# Antibody recognition of a TusA family sulfurtransferase

The target is a TusA family sulfurtransferase from Cellvibrio: MKDQEAGIPAALKVVESAAALNCPVNLEVDARQLACPLPLLKAKQGLRALAVGELLRVWSTDAGSLKDFVSFAHITGQVLEGFYGQDGYYCFLIRKQS

The starting antibody Fv, with its heavy chain (HC) and light chain (LC) each numbered sequentially, is: VH: QVQLQQSDAELVKPGASVKISCKASGYDLTESLIHWVKQKPEQGLEWIGYILPVLGLIKYNEKFKGKATLTADKSSSTAYMQLNSLTSEDSAVYFCKMNSDDYWGQGTTLTVSS VL: DIVMTQSQKFMSTSLGNRVSVTCKASQNVNSLLAWFQQKPGQSPKTLIYSASNRNSGVPDRFTGSGSGTDFTLTINNVQSEDLAEYFCQQSTGFPRTFGGGTKLEIK

Here is the predicted structure of the unmutated complex.
């Protein structure tokens, strides 16, 4: 059940940092208490509205979020610049690339 | 093609309120991050805030909290900015602008005169 | 607030010349810096986004450069239609802030 590290491809190195909590962002999306697929849907809607180079922060409490957001960033060509995970929640930083 | 049409110029008395509209044609405004900007002659441009209707997200420049209220009507694809307790300092041209595109509204001139 | 400073309020030049409009941020804004052109009586128009990327339809004689705190809009081969005010905007921090503008006049 604890396969977070196993779900991250080595080429998609994402550094956990508490700085992700307070990094200035262009748009903040609170998807806590939402189940899959809603956190990703809201992140997609946020990124669609952002310009290239702008930064999105997404909050999620869904257990599969790290794997989901790493995979999402890889598939869509967006950059997952960082994340923070603490007892029951995640915070992701995603930079709009295209 | 996307065009942003704003409501007409307004001449109002101090203490009144005004509601400026910004309507997209040919595009669903509710999925766009819409900014509002104030331009005073010789004082330049100030960012008021933004609204992203599809997610219900609104952010204000602290200077304009309590002065401006941003809303949107999804059915009419129209964004609104209400300005309250008007003074002569609120006389300006107000623009709406889409975040990720090159489209600005034509501007709405507000004149607050006693 | 991040203060954006355009130290030259007015610039005067002749057709065909090269001019540079500068913009300085009070703190690092990375590359989230846009340049706008506003002709008299008109809405602003985006020339450059992300410091150096020309917006669609903008002539290649407009170029943006810089990162961090120091940014430049360069207009090569100035044309009569370039008579306008130019201003920068940062979008790294909130509130988003604009420079005070630089009015370009053509002799």
């Amino acid at each position: 059940m604890k396969d977070q590290e196993a779900g991250i491809p080595a080429a998609l190195k994402v550094v956990e940092s508490a700085a992700a909590l307070n990094c200035p962002v262009n748009l903040e999306v609170d998807a806590r208490q939402l189940a899959c697929p809603l956190p990703l849907l809201k992140a997609k809607q946020g990124l669609r509205a952002l310009a290239v180079g702008e930064l999105l922060r997404v909050w999620s409490t869904d257990a599969g979020s790290l794997k989901d957001f790493v995979s999402f960033a890889h598939i869509t060509g967006q950059v997952l610049e960082g994340f923070y995970g603490q007892d029951g929640y995640y915070c992701f930083l995603i930079r709009k690339q295209s | 093609q996307v065009q942003l049409q704003q409501s007409d110029a307004e001449l109002v008395k101090p203490g009144a309120s005004v509601k400026i509209s910004c309507k997209a044609s040919g595009y669903d405004l509710t999925e766009s991050l819409i900014h509002w900007v104030k331009q005073k002659p010789e004082q330049g441009l100030e960012w008021i805030g933004y609204i992203l209707p599809v997610l219900g997200l609104i952010k204000y420049n602290e200077k304009f909290k309590g002065k401006a209220t941003l809303t949107a009507d999804k059915s009419s694809s129209t964004a609104y900015m209400q300005l309250n307790s008007l003074t002569s300092e609120d006389s300006a041209v107000y623009f709406c602008k889409m975040n990720s595109d090159d489209y600005w509204g034509q501007g709405t001139t507000l004149t607050v005169s006693s | 607030d991040i203060v954006m400073t355009q130290s030259q309020k007015f610039m005067s030049t002749s057709l065909g010349n090269r001019v540079s409009v500068t913009c300085k941020a009070s703190q690092n804004v990375n590359s989230l810096l846009a340049w706008f052109q506003q002709k008299p009586g008109q809405s602003p128009k985006t020339l450059i986004y992300s410091a150096s990327n020309r917006n669609s339809g903008v002539p290649d004689r407009f170029t943006g450069s810089g990162s961090g705190t120091d940014f430049t809009l360069t207009i090569n081969n100035v044309q009569s239609e370039d008579l306008a005010e130019y201003f920068c905007q940062q979008s790294t921090g909130f509130p988003r802030t604009f420079g005070g503008g630089t009015k370009l006049e053509i002799k």

Every structure and binding outcome described here is predicted by computation rather than measured.

1. The first variant combines HC Y50->L and LC F94->Y. HC Y50, in CDR-H2, hydrogen-bonds to the backbone of target N26 and rests against target L27, while LC F94, in CDR-L3, lies against target N26. Predicted affinity comes out far behind that of the starting design, which remains the working design. The model finds no reliable binding arrangement. Leucine cannot supply the tyrosine's hydrogen bond, a plausible cost, but the effects of the two mutations cannot be separated.

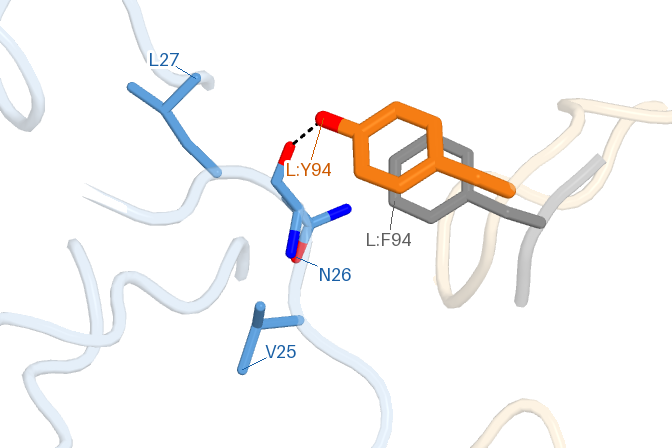
LC F94->Y beside target V25, N26 and L27, with the old side chain in gray, the new one in orange and target residues in blue. Here and below, any dashes link polar atoms that lie close in one sampled model; only those that persist from model to model count as bonds in the text.

2. LC L32->G removes a CDR-L1 side chain that covers target G53 and E54. Checked computationally, it looks like a downgrade and is set aside. Glycine makes no lasting contact, although LC T92 now settles against target P24. That gain apparently fails to offset the lost leucine surface, and glycine may also loosen the loop.

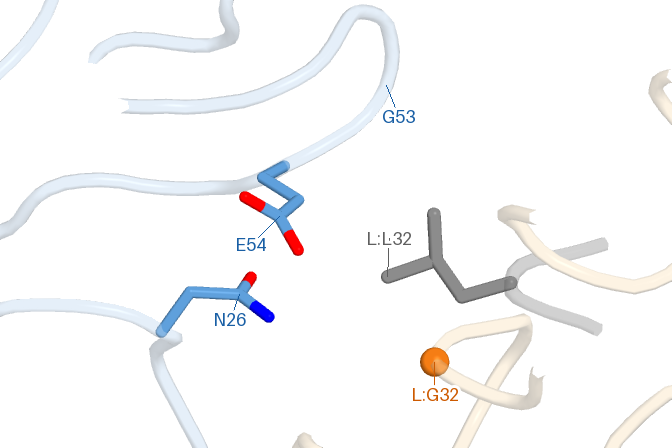
LC L32->G with target N26, G53 and E54.

3. LC L32->Q replaces the same leucine, on target G53 and E54, and is paired with LC T92->Y in CDR-L3, where threonine only grazes target P24. The binder's predicted hold on the target is stronger, and both mutations enter the working design. LC Q32 hydrogen-bonds to target N26, and LC Y92 packs against target P24. Amides pair readily with one another, and aromatic rings sit well on proline, so either mutation or both could account for the gain.

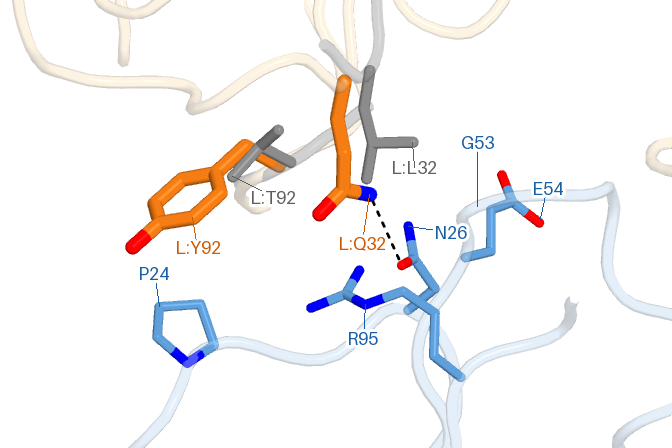
LC L32->Q and LC T92->Y with target P24, N26, G53, E54 and R95.

4. HC L57->I moves the branch point of a CDR-H2 side chain that touches L27 on a target strand. Predicted binding goes up, and the mutation is carried forward. Isoleucine keeps the contact with target L27, and the hydrogen bond from HC Y50 to the target N26 backbone, which had lapsed in the working design, returns. Branching closer to the main chain may fit this strand better and help seat the neighboring tyrosine.

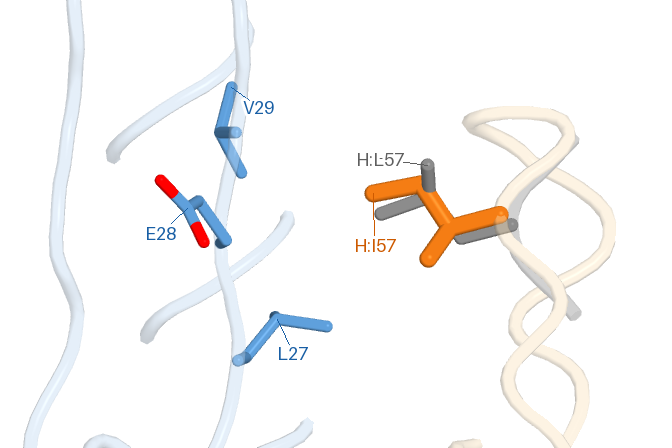
HC L57->I with target L27, E28 and V29.

5. HC I57->T puts a smaller, more polar residue in place of the isoleucine on target L27. In its presence, modelled binding appears essentially unaffected, and the working design keeps isoleucine. Threonine still packs against target L27. Both residues branch at the beta carbon, whereas leucine does not, suggesting that shape matters more here than hydrophobic bulk.

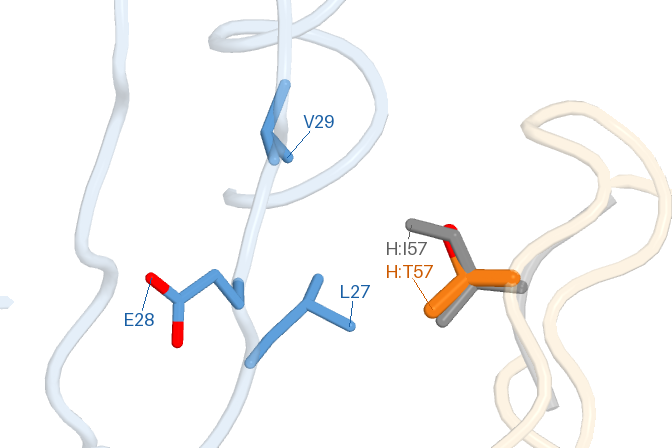
HC I57->T with target L27, E28 and V29.

6. HC L55->Y enlarges a CDR-H2 residue lying against K42 and Q45 on a target helix. This form is predicted to perform far worse than the working design and is dropped. Tyrosine touches the same two residues, so the contacts alone do not explain the loss. One possibility is that the long, rigid ring fits the helix surface poorly and disturbs the seating of the loop.

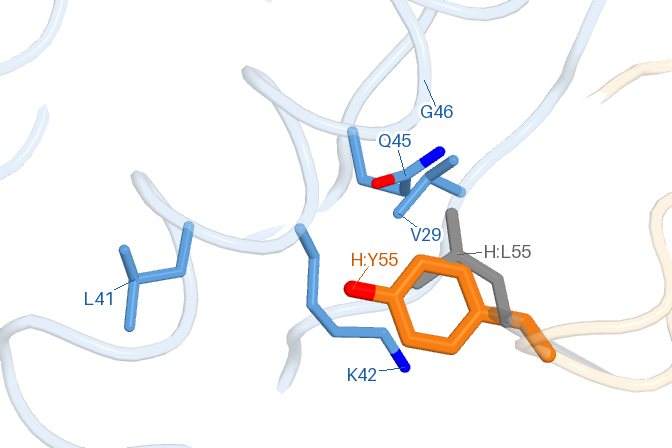
HC L55->Y with target V29, L41, K42, Q45 and G46.

7. HC N99->Y alters a CDR-H3 asparagine that hydrogen-bonds both to the backbone of target A49 and to target E54. The variant's computed affinity comes out far behind, and asparagine is retained. No dependable model of the complex emerges. A compact amide can serve two nearby polar partners at once, whereas tyrosine probably cannot reproduce that geometry and may be too large for the site.

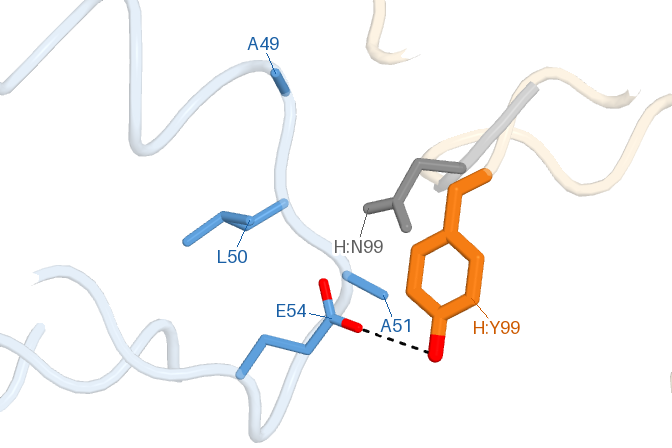
HC N99->Y with target A49, L50, A51 and E54.

8. HC L52->I and HC N99->F are made together. HC L52, in CDR-H2, spans target L27 and A49, while HC N99 holds its hydrogen bonds to target A49 and E54. In the model the pair looks like a severe downgrade, and neither is kept. The binder's placement is again uncertain. Phenylalanine cannot form the asparagine's hydrogen bonds, which may be explanation enough, so the effect of isoleucine at HC 52 remains unknown.

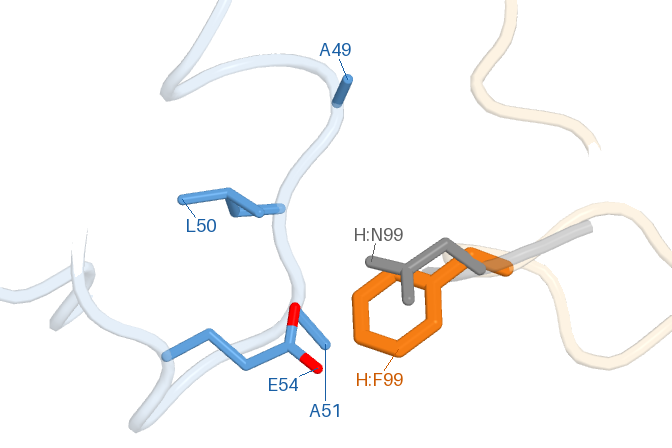
HC N99->F, with the variant overlaid on the earlier design's pose, beside target A49, L50, A51 and E54.

9. HC Y50->W exchanges one aromatic residue for another at the position that bonds to the target N26 backbone and touches target L27. The modelled hold on the target is weaker, so tyrosine stays. Tryptophan lies against target N26 but retains neither original interaction. Together with the first variant, this suggests that the site favors a hydroxyl carried at the tip of a ring over nonpolar surface alone.

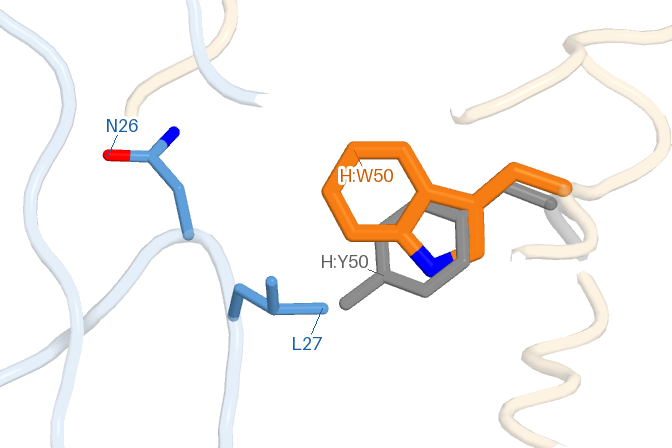
HC Y50->W with target N26 and L27.

10. HC V54->S substitutes a small polar residue for a CDR-H2 valine that touches Q45 on the target helix. Predicted binding stays about where it was, and the working design is unchanged. Serine has no persistent contact with the target. The valine's contact therefore seems to contribute little, unlike what its presence at the interface might suggest.

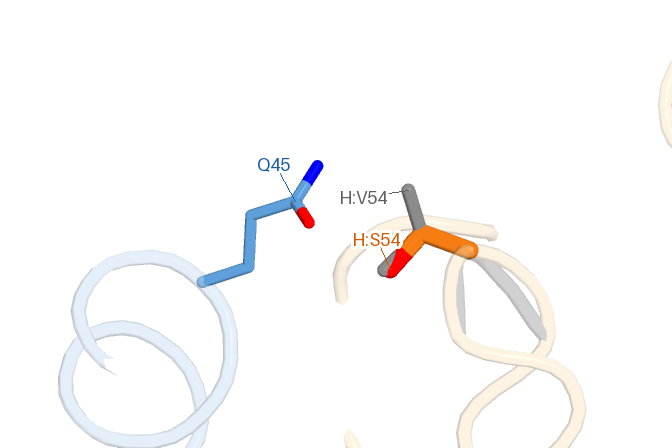
HC V54->S with target Q45.

11. HC N99->R places a long, positively charged side chain where asparagine bonds to the target A49 backbone and target E54. With arginine present, computed binding appears greatly diminished, and the variant is discarded. Arginine forms no stable contact, even with the acidic target E54, although HC L33 now touches target A49. Complementary charge seems to be of little use without the right reach. All three replacements at HC 99 are larger than asparagine, consistent with a site that needs a short polar group.

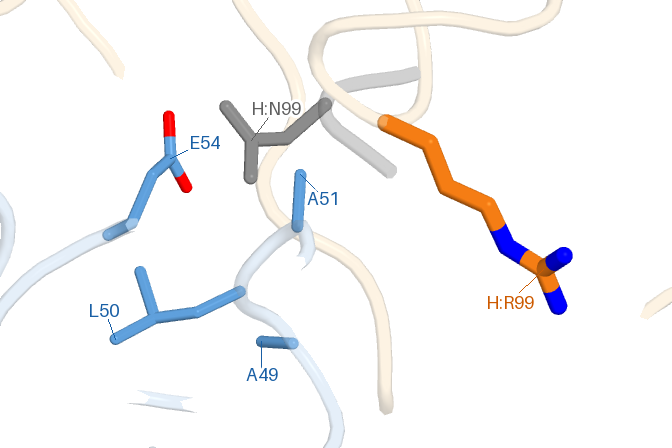
HC N99->R with target A49, L50, A51 and E54.

12. HC L55->A shortens the leucine that rests on target K42 and Q45. This form is predicted to perform worse than the working design, and leucine is kept. Alanine still touches target Q45 and hydrogen-bonds through its backbone to target K42, but contacts shift elsewhere. HC Y50 trades the backbone of target N26 for that of target E28, HC L33 replaces HC I57 on target L27, and LC F94 reaches target V25. LC R96 also loses its salt bridge to target E54. Since both a larger and a smaller residue fare worse, leucine may act as a spacer that sets the binder's position against the helix.

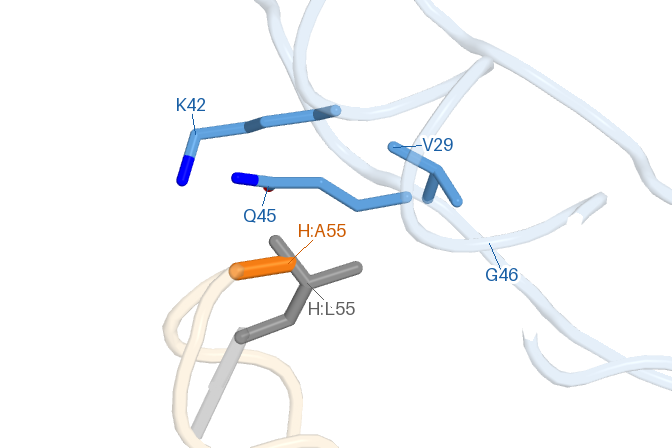
HC L55->A with target V29, K42, Q45 and G46.

13. LC Y49->F removes the hydroxyl from a framework tyrosine that has no sustained contact with the target. Predicted affinity comes out roughly even with the working design, and the mutation is not adopted. Phenylalanine merely brushes V52 in a target loop. The hydroxyl appears dispensable, and so marginal a contact probably adds little.

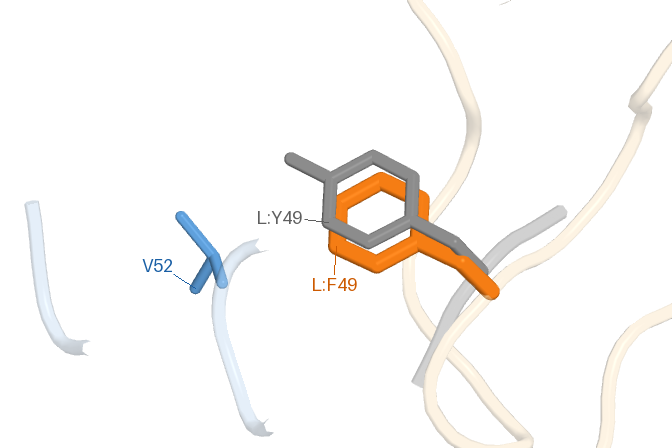
LC Y49->F with target V52.

14. LC R96->Y replaces the CDR-L3 arginine that forms a salt bridge with target E54. Checked computationally, it looks like an upgrade and joins the working design. Tyrosine gives up the salt bridge and hydrogen-bonds to target N26, already a partner of LC Q32 and the LC S91 backbone. An ion pair must repay the cost of taking its charges out of water and ordering a flexible side chain. A stiffer, neutral residue that adds to the network around target N26 may be the better bargain.

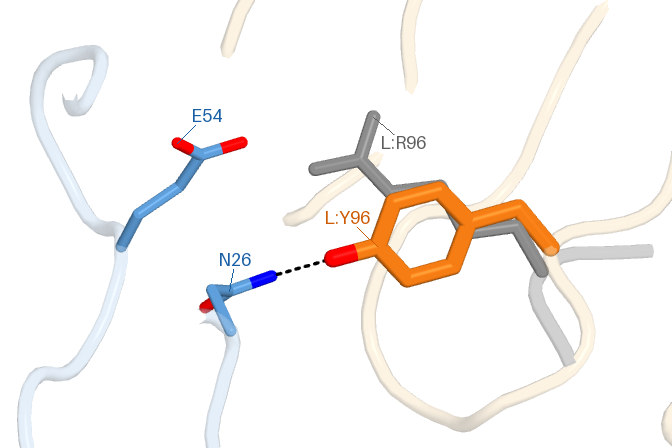
LC R96->Y with target N26 and E54.

15. LC F94->V trades the ring lying against target N26 for a small branched side chain. The binder's predicted hold is about the same, and phenylalanine remains. Valine makes no consistent target contact, so the ring seems to contribute little. This tolerance points toward HC Y50->L as the greater liability in the first variant, although tyrosine at LC 94 is never tested alone.

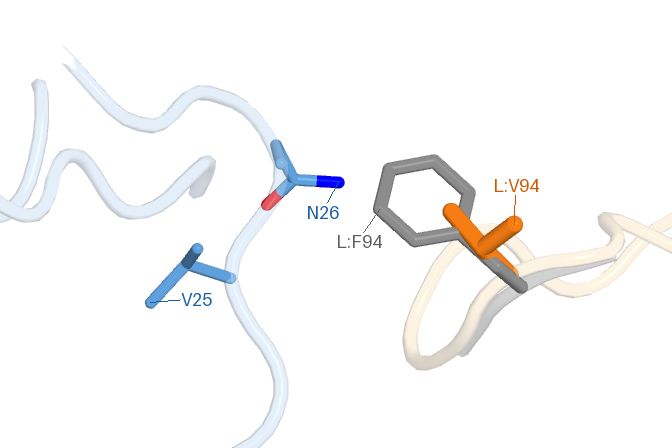
LC F94->V with target V25 and N26.

16. LC Y92->W enlarges the aromatic residue resting on target P24. Computed binding stays more or less put, and the working design keeps tyrosine. Tryptophan packs against the same proline and gains no further partner. A single ring probably covers the useful surface of this small residue already.

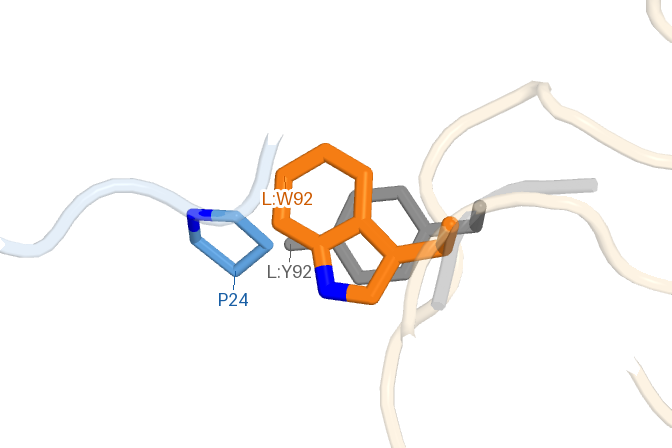
LC Y92->W with target P24.

The best design overall is that of variant 14, which carries HC L57->I, LC L32->Q, LC T92->Y and LC R96->Y. It is predicted to bind far better than the starting design, and its interface is modelled with confidence.

Its sequences are: VH: QVQLQQSDAELVKPGASVKISCKASGYDLTESLIHWVKQKPEQGLEWIGYILPVLGIIKYNEKFKGKATLTADKSSSTAYMQLNSLTSEDSAVYFCKMNSDDYWGQGTTLTVSS VL: DIVMTQSQKFMSTSLGNRVSVTCKASQNVNSQLAWFQQKPGQSPKTLIYSASNRNSGVPDRFTGSGSGTDFTLTINNVQSEDLAEYFCQQSYGFPYTFGGGTKLEIK

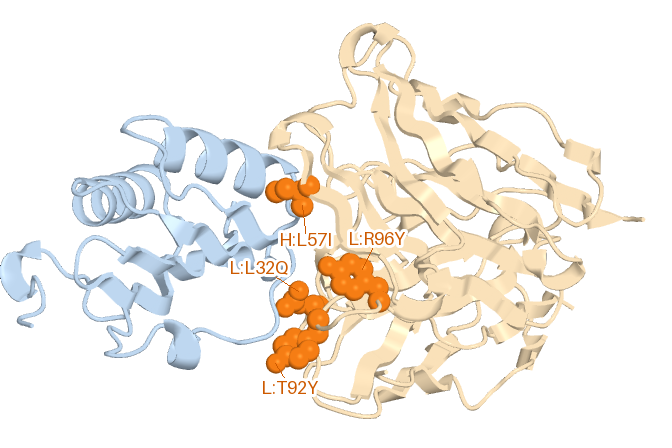
The final complex, with the target in pale blue, the binder in pale orange and the side chains that differ from the start as orange spheres.

Against this target, the predictions favor a network of neutral hydrogen bonds centered on target N26. HC Y50 binds that residue's backbone, while LC Q32, LC Y96 and the LC S91 backbone also engage it. Tyrosine is preferred at LC 96 even at the price of a salt bridge. A second polar anchor is the short amide of HC N99, which links the target A49 backbone and target E54. Nearby, LC S50 bonds to the target V52 backbone, though its contribution is untested.

Around these anchors, the predictions favor closely fitted packing: leucine at HC 55 against target K42 and Q45, and a beta-branched residue at HC 57, where isoleucine meets target L27 and, in the final model, V29. HC L52 spans target L27 and A49 but is never varied alone. Tyrosine and tryptophan serve about equally at LC 92 on target P24, while HC 54, LC 49 and LC 94 tolerate serine, phenylalanine and valine, respectively. The changes to avoid, on these predictions, are large aromatic or long charged residues at HC 99, loss of the tyrosine at HC 50, a much larger or smaller residue at HC 55, and glycine at LC 32.